Substitutions in an antibody Fv against a Xanthomonas colicin immunity domain protein

The target was a colicin immunity domain-containing protein from Xanthomonas, possibly a single domain of it. The site covered a helical surface and the loops near both ends of the chain.

Target sequence: MKNRLGTYIDLLSGFVNGNVGALDFQKAYLEKFKKETARLDESIYNLLDAFFGDVDAYTDDQELLRENPSYYLDEKALRARASQVMSDLWNRRSARG

Starting Fv: VH: QVQLQQSGAELVRPGTSVKISCKASGYTYSLLGIGWVKQRPGHGLEWIGDILLFNRKTNYNEKFKGKATLTADTSSSTAYMQLSSLTSEDSAVYFCATWDDDDYYWGQGTTLTVSS VL: DIQMTQSSSSFSVSLGDRTTITCKASEDIKSYLAWFQQKPGNAPRLLISGASTLQTGVPSRFSGSGSGKDYTLSITSLQTEDVATYYCQQEKNYPLTFGGGTKLEIK

The two are predicted to dock like this:
Amino acid sequence: MKNRLGTYIDLLSGFVNGNVGALDFQKAYLEKFKKETARLDESIYNLLDAFFGDVDAYTDDQELLRENPSYYLDEKALRARASQVMSDLWNRRSARG
Amino acid sequence: QVQLQQSGAELVRPGTSVKISCKASGYTYSLLGIGWVKQRPGHGLEWIGDILLFNRKTNYNEKFKGKATLTADTSSSTAYMQLSSLTSEDSAVYFCATWDDDDYYWGQGTTLTVSS
Amino acid sequence: DIQMTQSSSSFSVSLGDRTTITCKASEDIKSYLAWFQQKPGNAPRLLISGASTLQTGVPSRFSGSGSGKDYTLSITSLQTEDVATYYCQQEKNYPLTFGGGTKLEIK
């Protein structure tokens, strides 16, 4: 595939723009990254892998959110993380490299 | 394949403004953003700034703050750059560009001539 | 701002020869460096990303190397279609900055 990153960008955009709900996004992203077989650039892979952890921490269970707020993310927090991922993907020049 | 089509050449007077467009087409997946570059004869390339299409957030080279204003119409994947208070120093070829994990994609360039 | 310096503004090179173009950053850019080729009347084209990753469709006679502040674009066995101006660009920090360019000409 000529633009492997583009498929992630479409998924992220759909969630950030509200076209895809948080639970549907969570399922799709976790499944997509688990199936990832392309050799992505290391900095891009690390960004998507770190975000996998954020997506996995999303819950709509209010008890979990209250009991462990340093670990779980609500929809607003997940959307903010997704928006930040999109910005970081554009700026690939992050000092993290 | 991603293609960026820029608006045509401009001949304008000092002290006026101009708005250059950059329309993206041929993409399979959403584009993240559009960047803008200035090239004067004999001067190489200068990055002006970029705009993210999904939220229209901008990053400017400080040298071009107050000179360039970047906007976008996300639904049409079109970015715009307005250059204000034009002087002869603004005469250049201006390129838009986008990038992904595979490549850079450049517009054909827009020649701006600021002449009295 | 990170200054990018290409010390040679032009080279005259014979067909088939090897040439190198250098690019020096004012600070460590951690291989966040791209090389572009530009022919007269055209937009730039990406040749090398991440200092050393050759873009699809770019001939294998092009290669990039370096780290830290010092980077090199190499062209082995120069061809007529390689006559162009070559720019480096750092992608580590905003503002993104380019070198001044190096023009290759045929002797």

All structures and outcomes here were computed, and none was tested experimentally. Residues marked heavy or light belong to the antibody, and numbering is sequential along each chain. Each design was made from the best one so far, called the template, and compared with it.

The first design combined heavy S30T, L52V and T98I, and predicted affinity fell sharply. In CDR-H1, heavy T30 kept serine's hydrogen bonds to target D10 and added packing against target I9 and S13. The shorter heavy V52 still reached target W90 but lost S87, while heavy W99 lost its hydrogen bond to the target W90 backbone. Those losses may have outweighed the added packing.

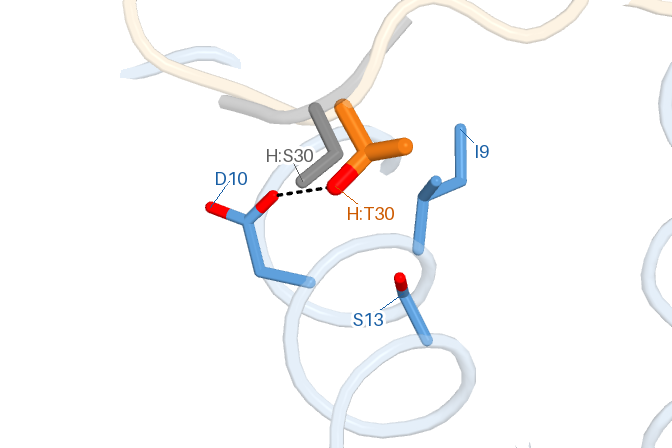
Heavy S30T beside target I9, D10 and S13, with the old side chain gray, the new one orange and target residues blue. The close-ups each come from a single predicted structure, whose polar contacts are dashed; the text counts only contacts that most of the models share.

Heavy Y29F with light Y32P and N93R was computed to be unfavorable. Heavy F29 packed much as tyrosine had, also reaching target N3. Light Y32 had hydrogen-bonded to the backbone of target S94 and G97, whereas proline made no lasting contact. Heavy D101 also lost its bond to the target L5 backbone.

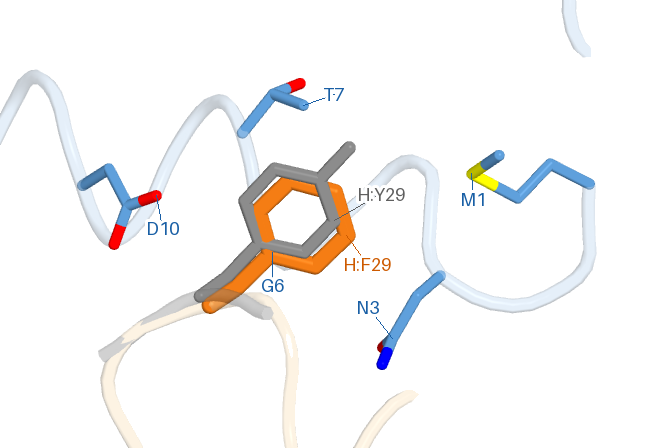
Heavy Y29F with target M1, N3, G6, T7 and D10.

Heavy L32R, G33P and D50P were expected to reduce affinity greatly, and the complex could not be modelled reliably. Heavy L32 had rested against target I9, M86, L89 and W90, and heavy D50 had hydrogen-bonded to that tryptophan. A charge probably suited this hydrophobic patch poorly, and the prolines may have distorted the backbone.

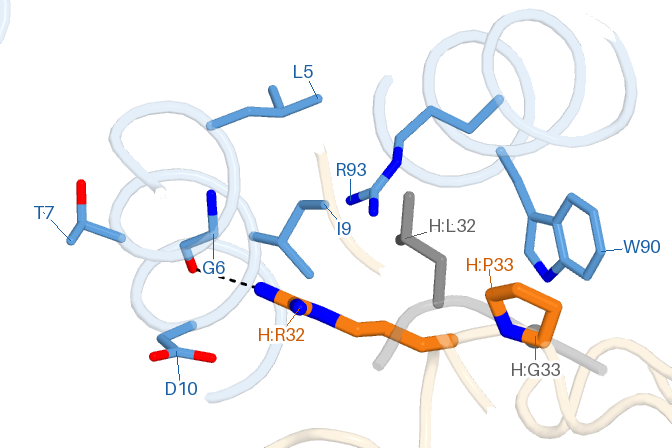
Heavy L32R and G33P near target I9, D10, W90 and R93.

With heavy Y29G, G35E and D100L, predicted affinity rose. Glycine gave up most of the ring's contact with target G6, T7 and D10, and the pose shifted, letting heavy S30 bond backbone to backbone with target G6. Heavy E35 formed a salt bridge with target R93, and heavy L100 in CDR-H3 reached target L5 as well as N3. This design became the template.

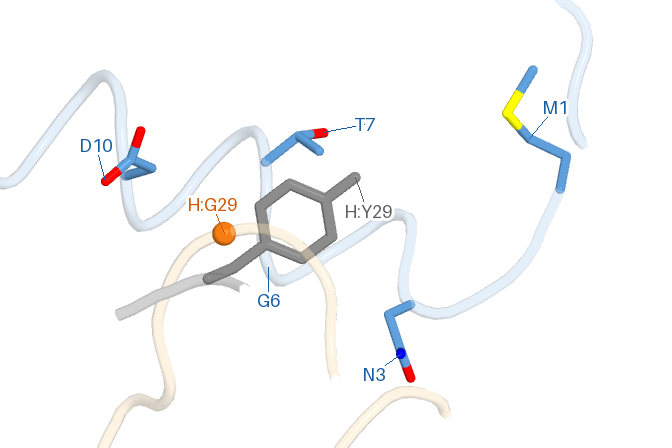
Heavy Y29G with target M1, N3, G6, T7 and D10.

The design carrying heavy L31I, L52F and D102Y was predicted to bind more weakly. Heavy F52 added contact with target M86 in a shifted pose. Heavy Y102 removed a like-charge pairing with target D41 and bonded to its backbone, but sacrificed aspartate's salt bridge to target R92. That bridge may have mattered more than the new aromatic contacts.

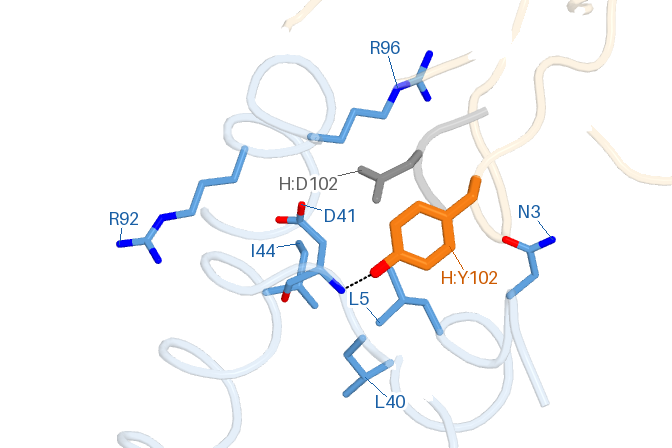
Heavy D102Y among target L5, D41, I44 and R92.

Predicted affinity fell with heavy W99R and light Y94L. Heavy W99 had lain against target L5, L89, W90, R92 and R93. Arginine retained only target W90 and R93, and brought a positive charge near the latter, probably causing repulsion. Light L94, lacking a hydroxyl, lost the hydrogen bond to target N91.

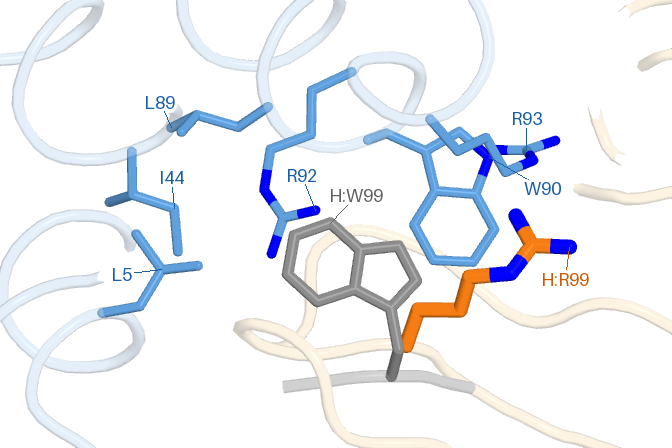
Heavy W99R with target L5, L89, W90, R92 and R93.

Heavy D50I and D101S with light Y32G were computed to be strongly unfavorable. No dependable pose emerged, so only the old contacts offered clues. Heavy D50 had hydrogen-bonded to target W90, heavy D101 had held the backbone of target N3, R4 and L5, and light Y32 had covered target S94 and A95. Disturbing all these together may have been too much.

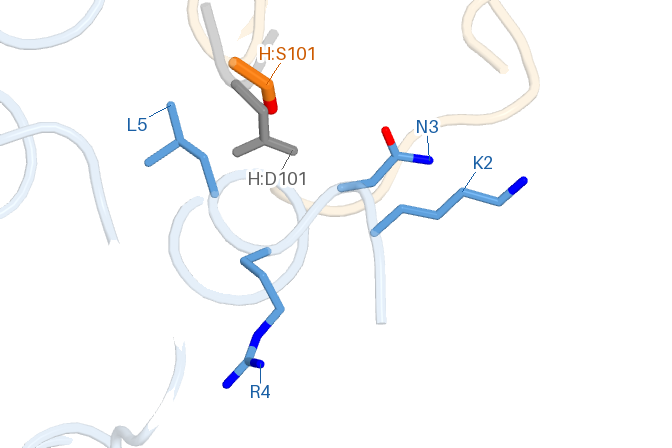
Heavy D101S, laid onto the earlier design's pose, beside target K2, N3, R4 and L5.

Reverting two positions through heavy G29Y and E35G left predicted affinity about the same. Tyrosine regained its packing around target G6, T7 and D10, and the salt bridge to target R93 disappeared. Only heavy D100L now separated this design from the start, suggesting that the leucine, which here also reached target I9, accounted for most of the earlier gain. The template kept all three substitutions.

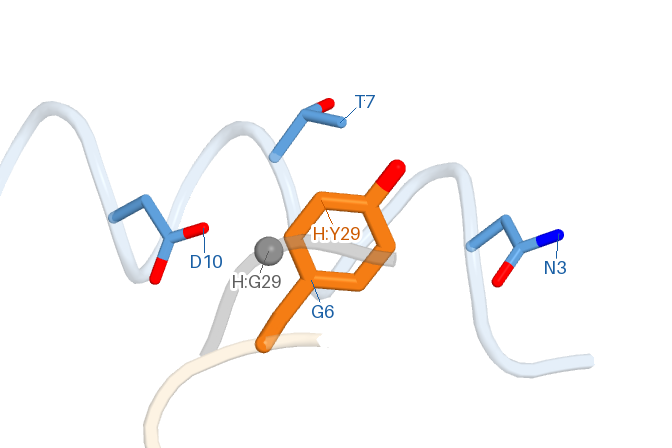
Heavy G29Y with target N3, G6, T7 and D10.

Heavy L31N with light Y32F was predicted to bind far more weakly, and the Fv could not be placed with confidence. Heavy L31 had only grazed target I9, and phenylalanine preserved the ring that had met target S94 and A95, so the contacts did not explain the drop. The leucine may have supported the shape of CDR-H1.

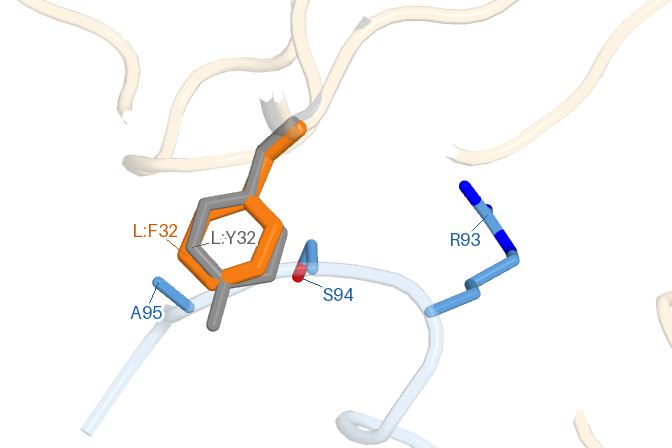
Light Y32F, laid onto the earlier design's pose, beside target R93, S94 and A95.

Heavy D50T with light Y94H and L96I was computed to be roughly neutral, and the template stayed. Heavy T50 still lay against target W90 without the hydrogen bond, and light H94 lost the bond to target N91. Either these bonds were dispensable, or new backbone bonds from heavy T28 to target K2 and N3 compensated.

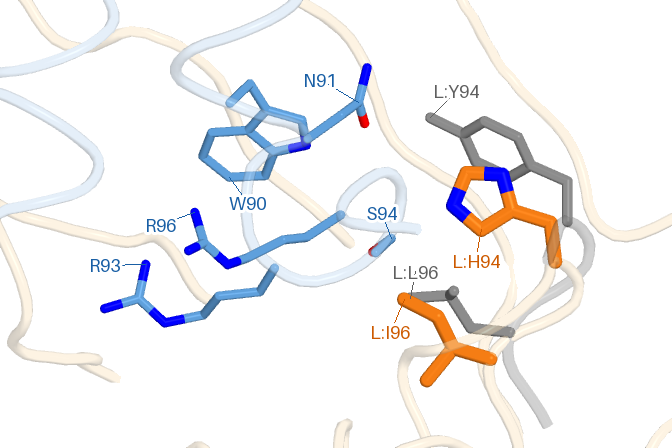
Light Y94H and L96I near target W90, N91, R93 and S94.

Heavy Y104I and light Y32G were expected to enhance affinity. Neither new residue held a contact, although heavy Y104 had brushed target R93 and light Y32 had rested on target S94 and A95. The gains lay elsewhere: heavy V2 and Y27 packed against target K2, and heavy T28 paired with its backbone. Removing the rings may have let the Fv settle toward the target's N-terminus. This became the template.

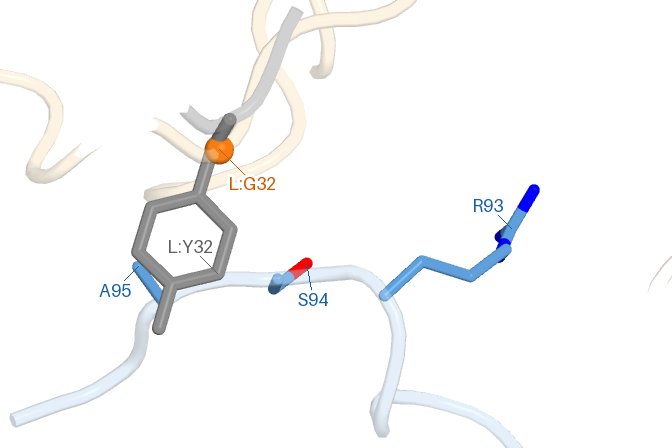
Light Y32G with target R93, S94 and A95.

Heavy T58A and L100D with light G32Y lowered predicted affinity. Heavy position 58 stayed off the interface, and the restored tyrosine only skimmed target R93. Heavy D100 kept leucine's contact with target N3 but lost K2, as did heavy V2 and T28, consistent with leucine helping to hold the N-terminus.

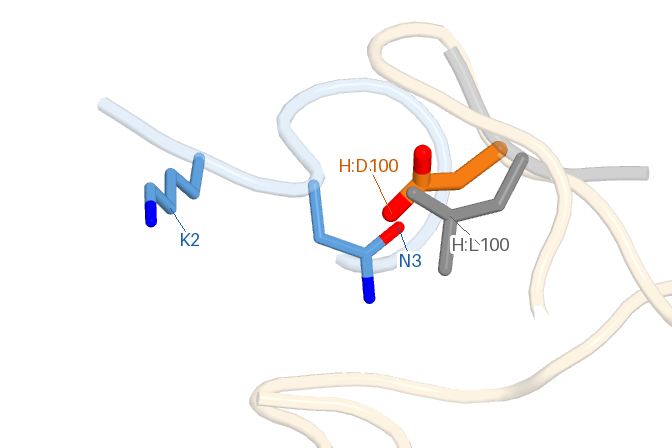
Heavy L100D beside target K2 and N3.

Predicted affinity fell steeply with heavy G29Y, R56G and L100D. Heavy Y29 packed against target N3, G6 and D10, but heavy D100 made only glancing contacts, and heavy V2, Y27 and T28 lost interactions with target K2. Heavy position 56 had no lasting contact either way. A loosened N-terminus was again a plausible cause, though no substitution was isolated.

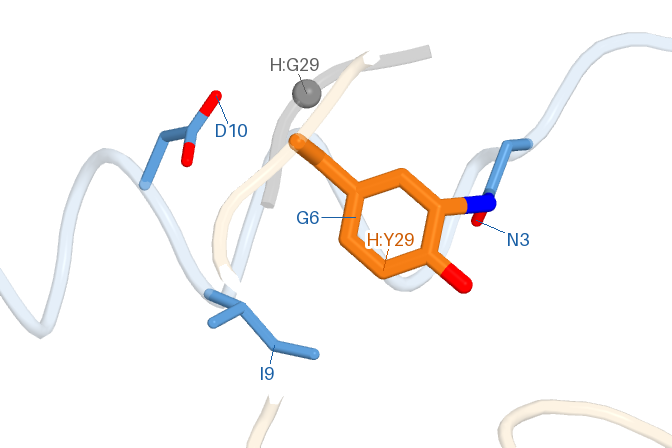
Heavy G29Y with target N3, G6, I9 and D10.

Heavy G26R and D101Y were computed to be unfavorable. Heavy R26 found no partner. Heavy Y101 leaned on target L5 in a shifted pose, giving up aspartate's hydrogen bonds to the backbone of target N3 and R4. A compact carboxylate readily accepts bonds from backbone amides, which probably suited this loop better than a ring did.

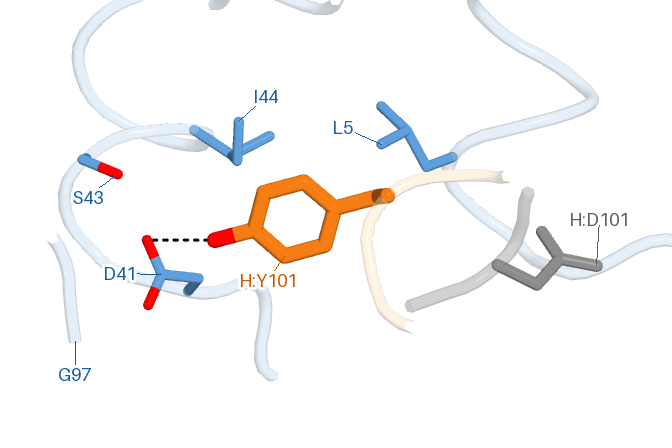
Heavy D101Y, with the old binder laid onto the new pose, near target L5, D41, S43 and I44.

Heavy G26L and L31I with light L96V were expected to reduce affinity substantially. All three positions touched the target only lightly before and after, yet the pose moved and heavy V2, Y27 and T28 lost interactions with target K2. The effect may have been indirect, through the shape of CDR-H1.

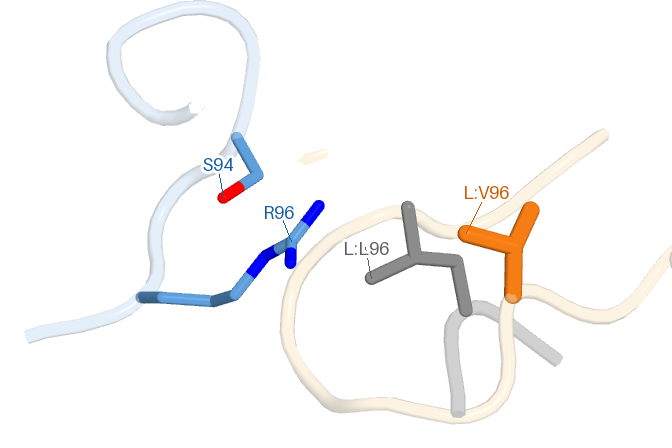
Light L96V beside target S94 and R96.

The best design overall carried heavy Y29G, G35E, D100L and Y104I plus light Y32G. It had a confidently modelled interface and was predicted to bind more tightly than the start.

Final Fv: VH: QVQLQQSGAELVRPGTSVKISCKASGYTGSLLGIEWVKQRPGHGLEWIGDILLFNRKTNYNEKFKGKATLTADTSSSTAYMQLSSLTSEDSAVYFCATWLDDDIYWGQGTTLTVSS VL: DIQMTQSSSSFSVSLGDRTTITCKASEDIKSGLAWFQQKPGNAPRLLISGASTLQTGVPSRFSGSGSGKDYTLSITSLQTEDVATYYCQQEKNYPLTFGGGTKLEIK

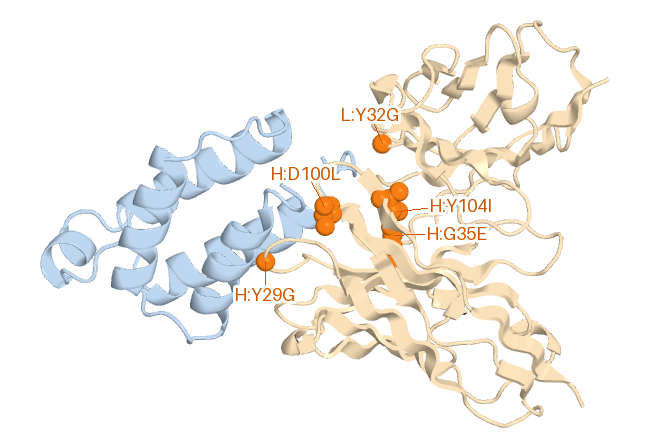
The final complex, with the target pale blue, the Fv pale orange and side chains that differ from the start as orange spheres.

Taken together, the predictions favored a hydrophobic center, with heavy L32, L52 and W99 around target W90 and heavy F54 against target V16, S83 and M86. They also favored holding the target's N-terminal segment, using leucine rather than aspartate at heavy 100, a carboxylate at heavy 101, packing from heavy V2 and Y27, and hydrogen bonds from heavy T28 and S30. Acidic side chains matched the target's arginines, heavy D102 meeting R4 and R92 and heavy E35 and light E91 meeting R93, although heavy E35 appeared dispensable when reverted along with position 29. Light 32 needed no ring when paired with heavy I104.

The changes to avoid, all seen only in combinations, were arginine or proline in the hydrophobic center, tyrosine at heavy 101 or 102, and replacement of heavy G26 or L31 despite their faint contacts.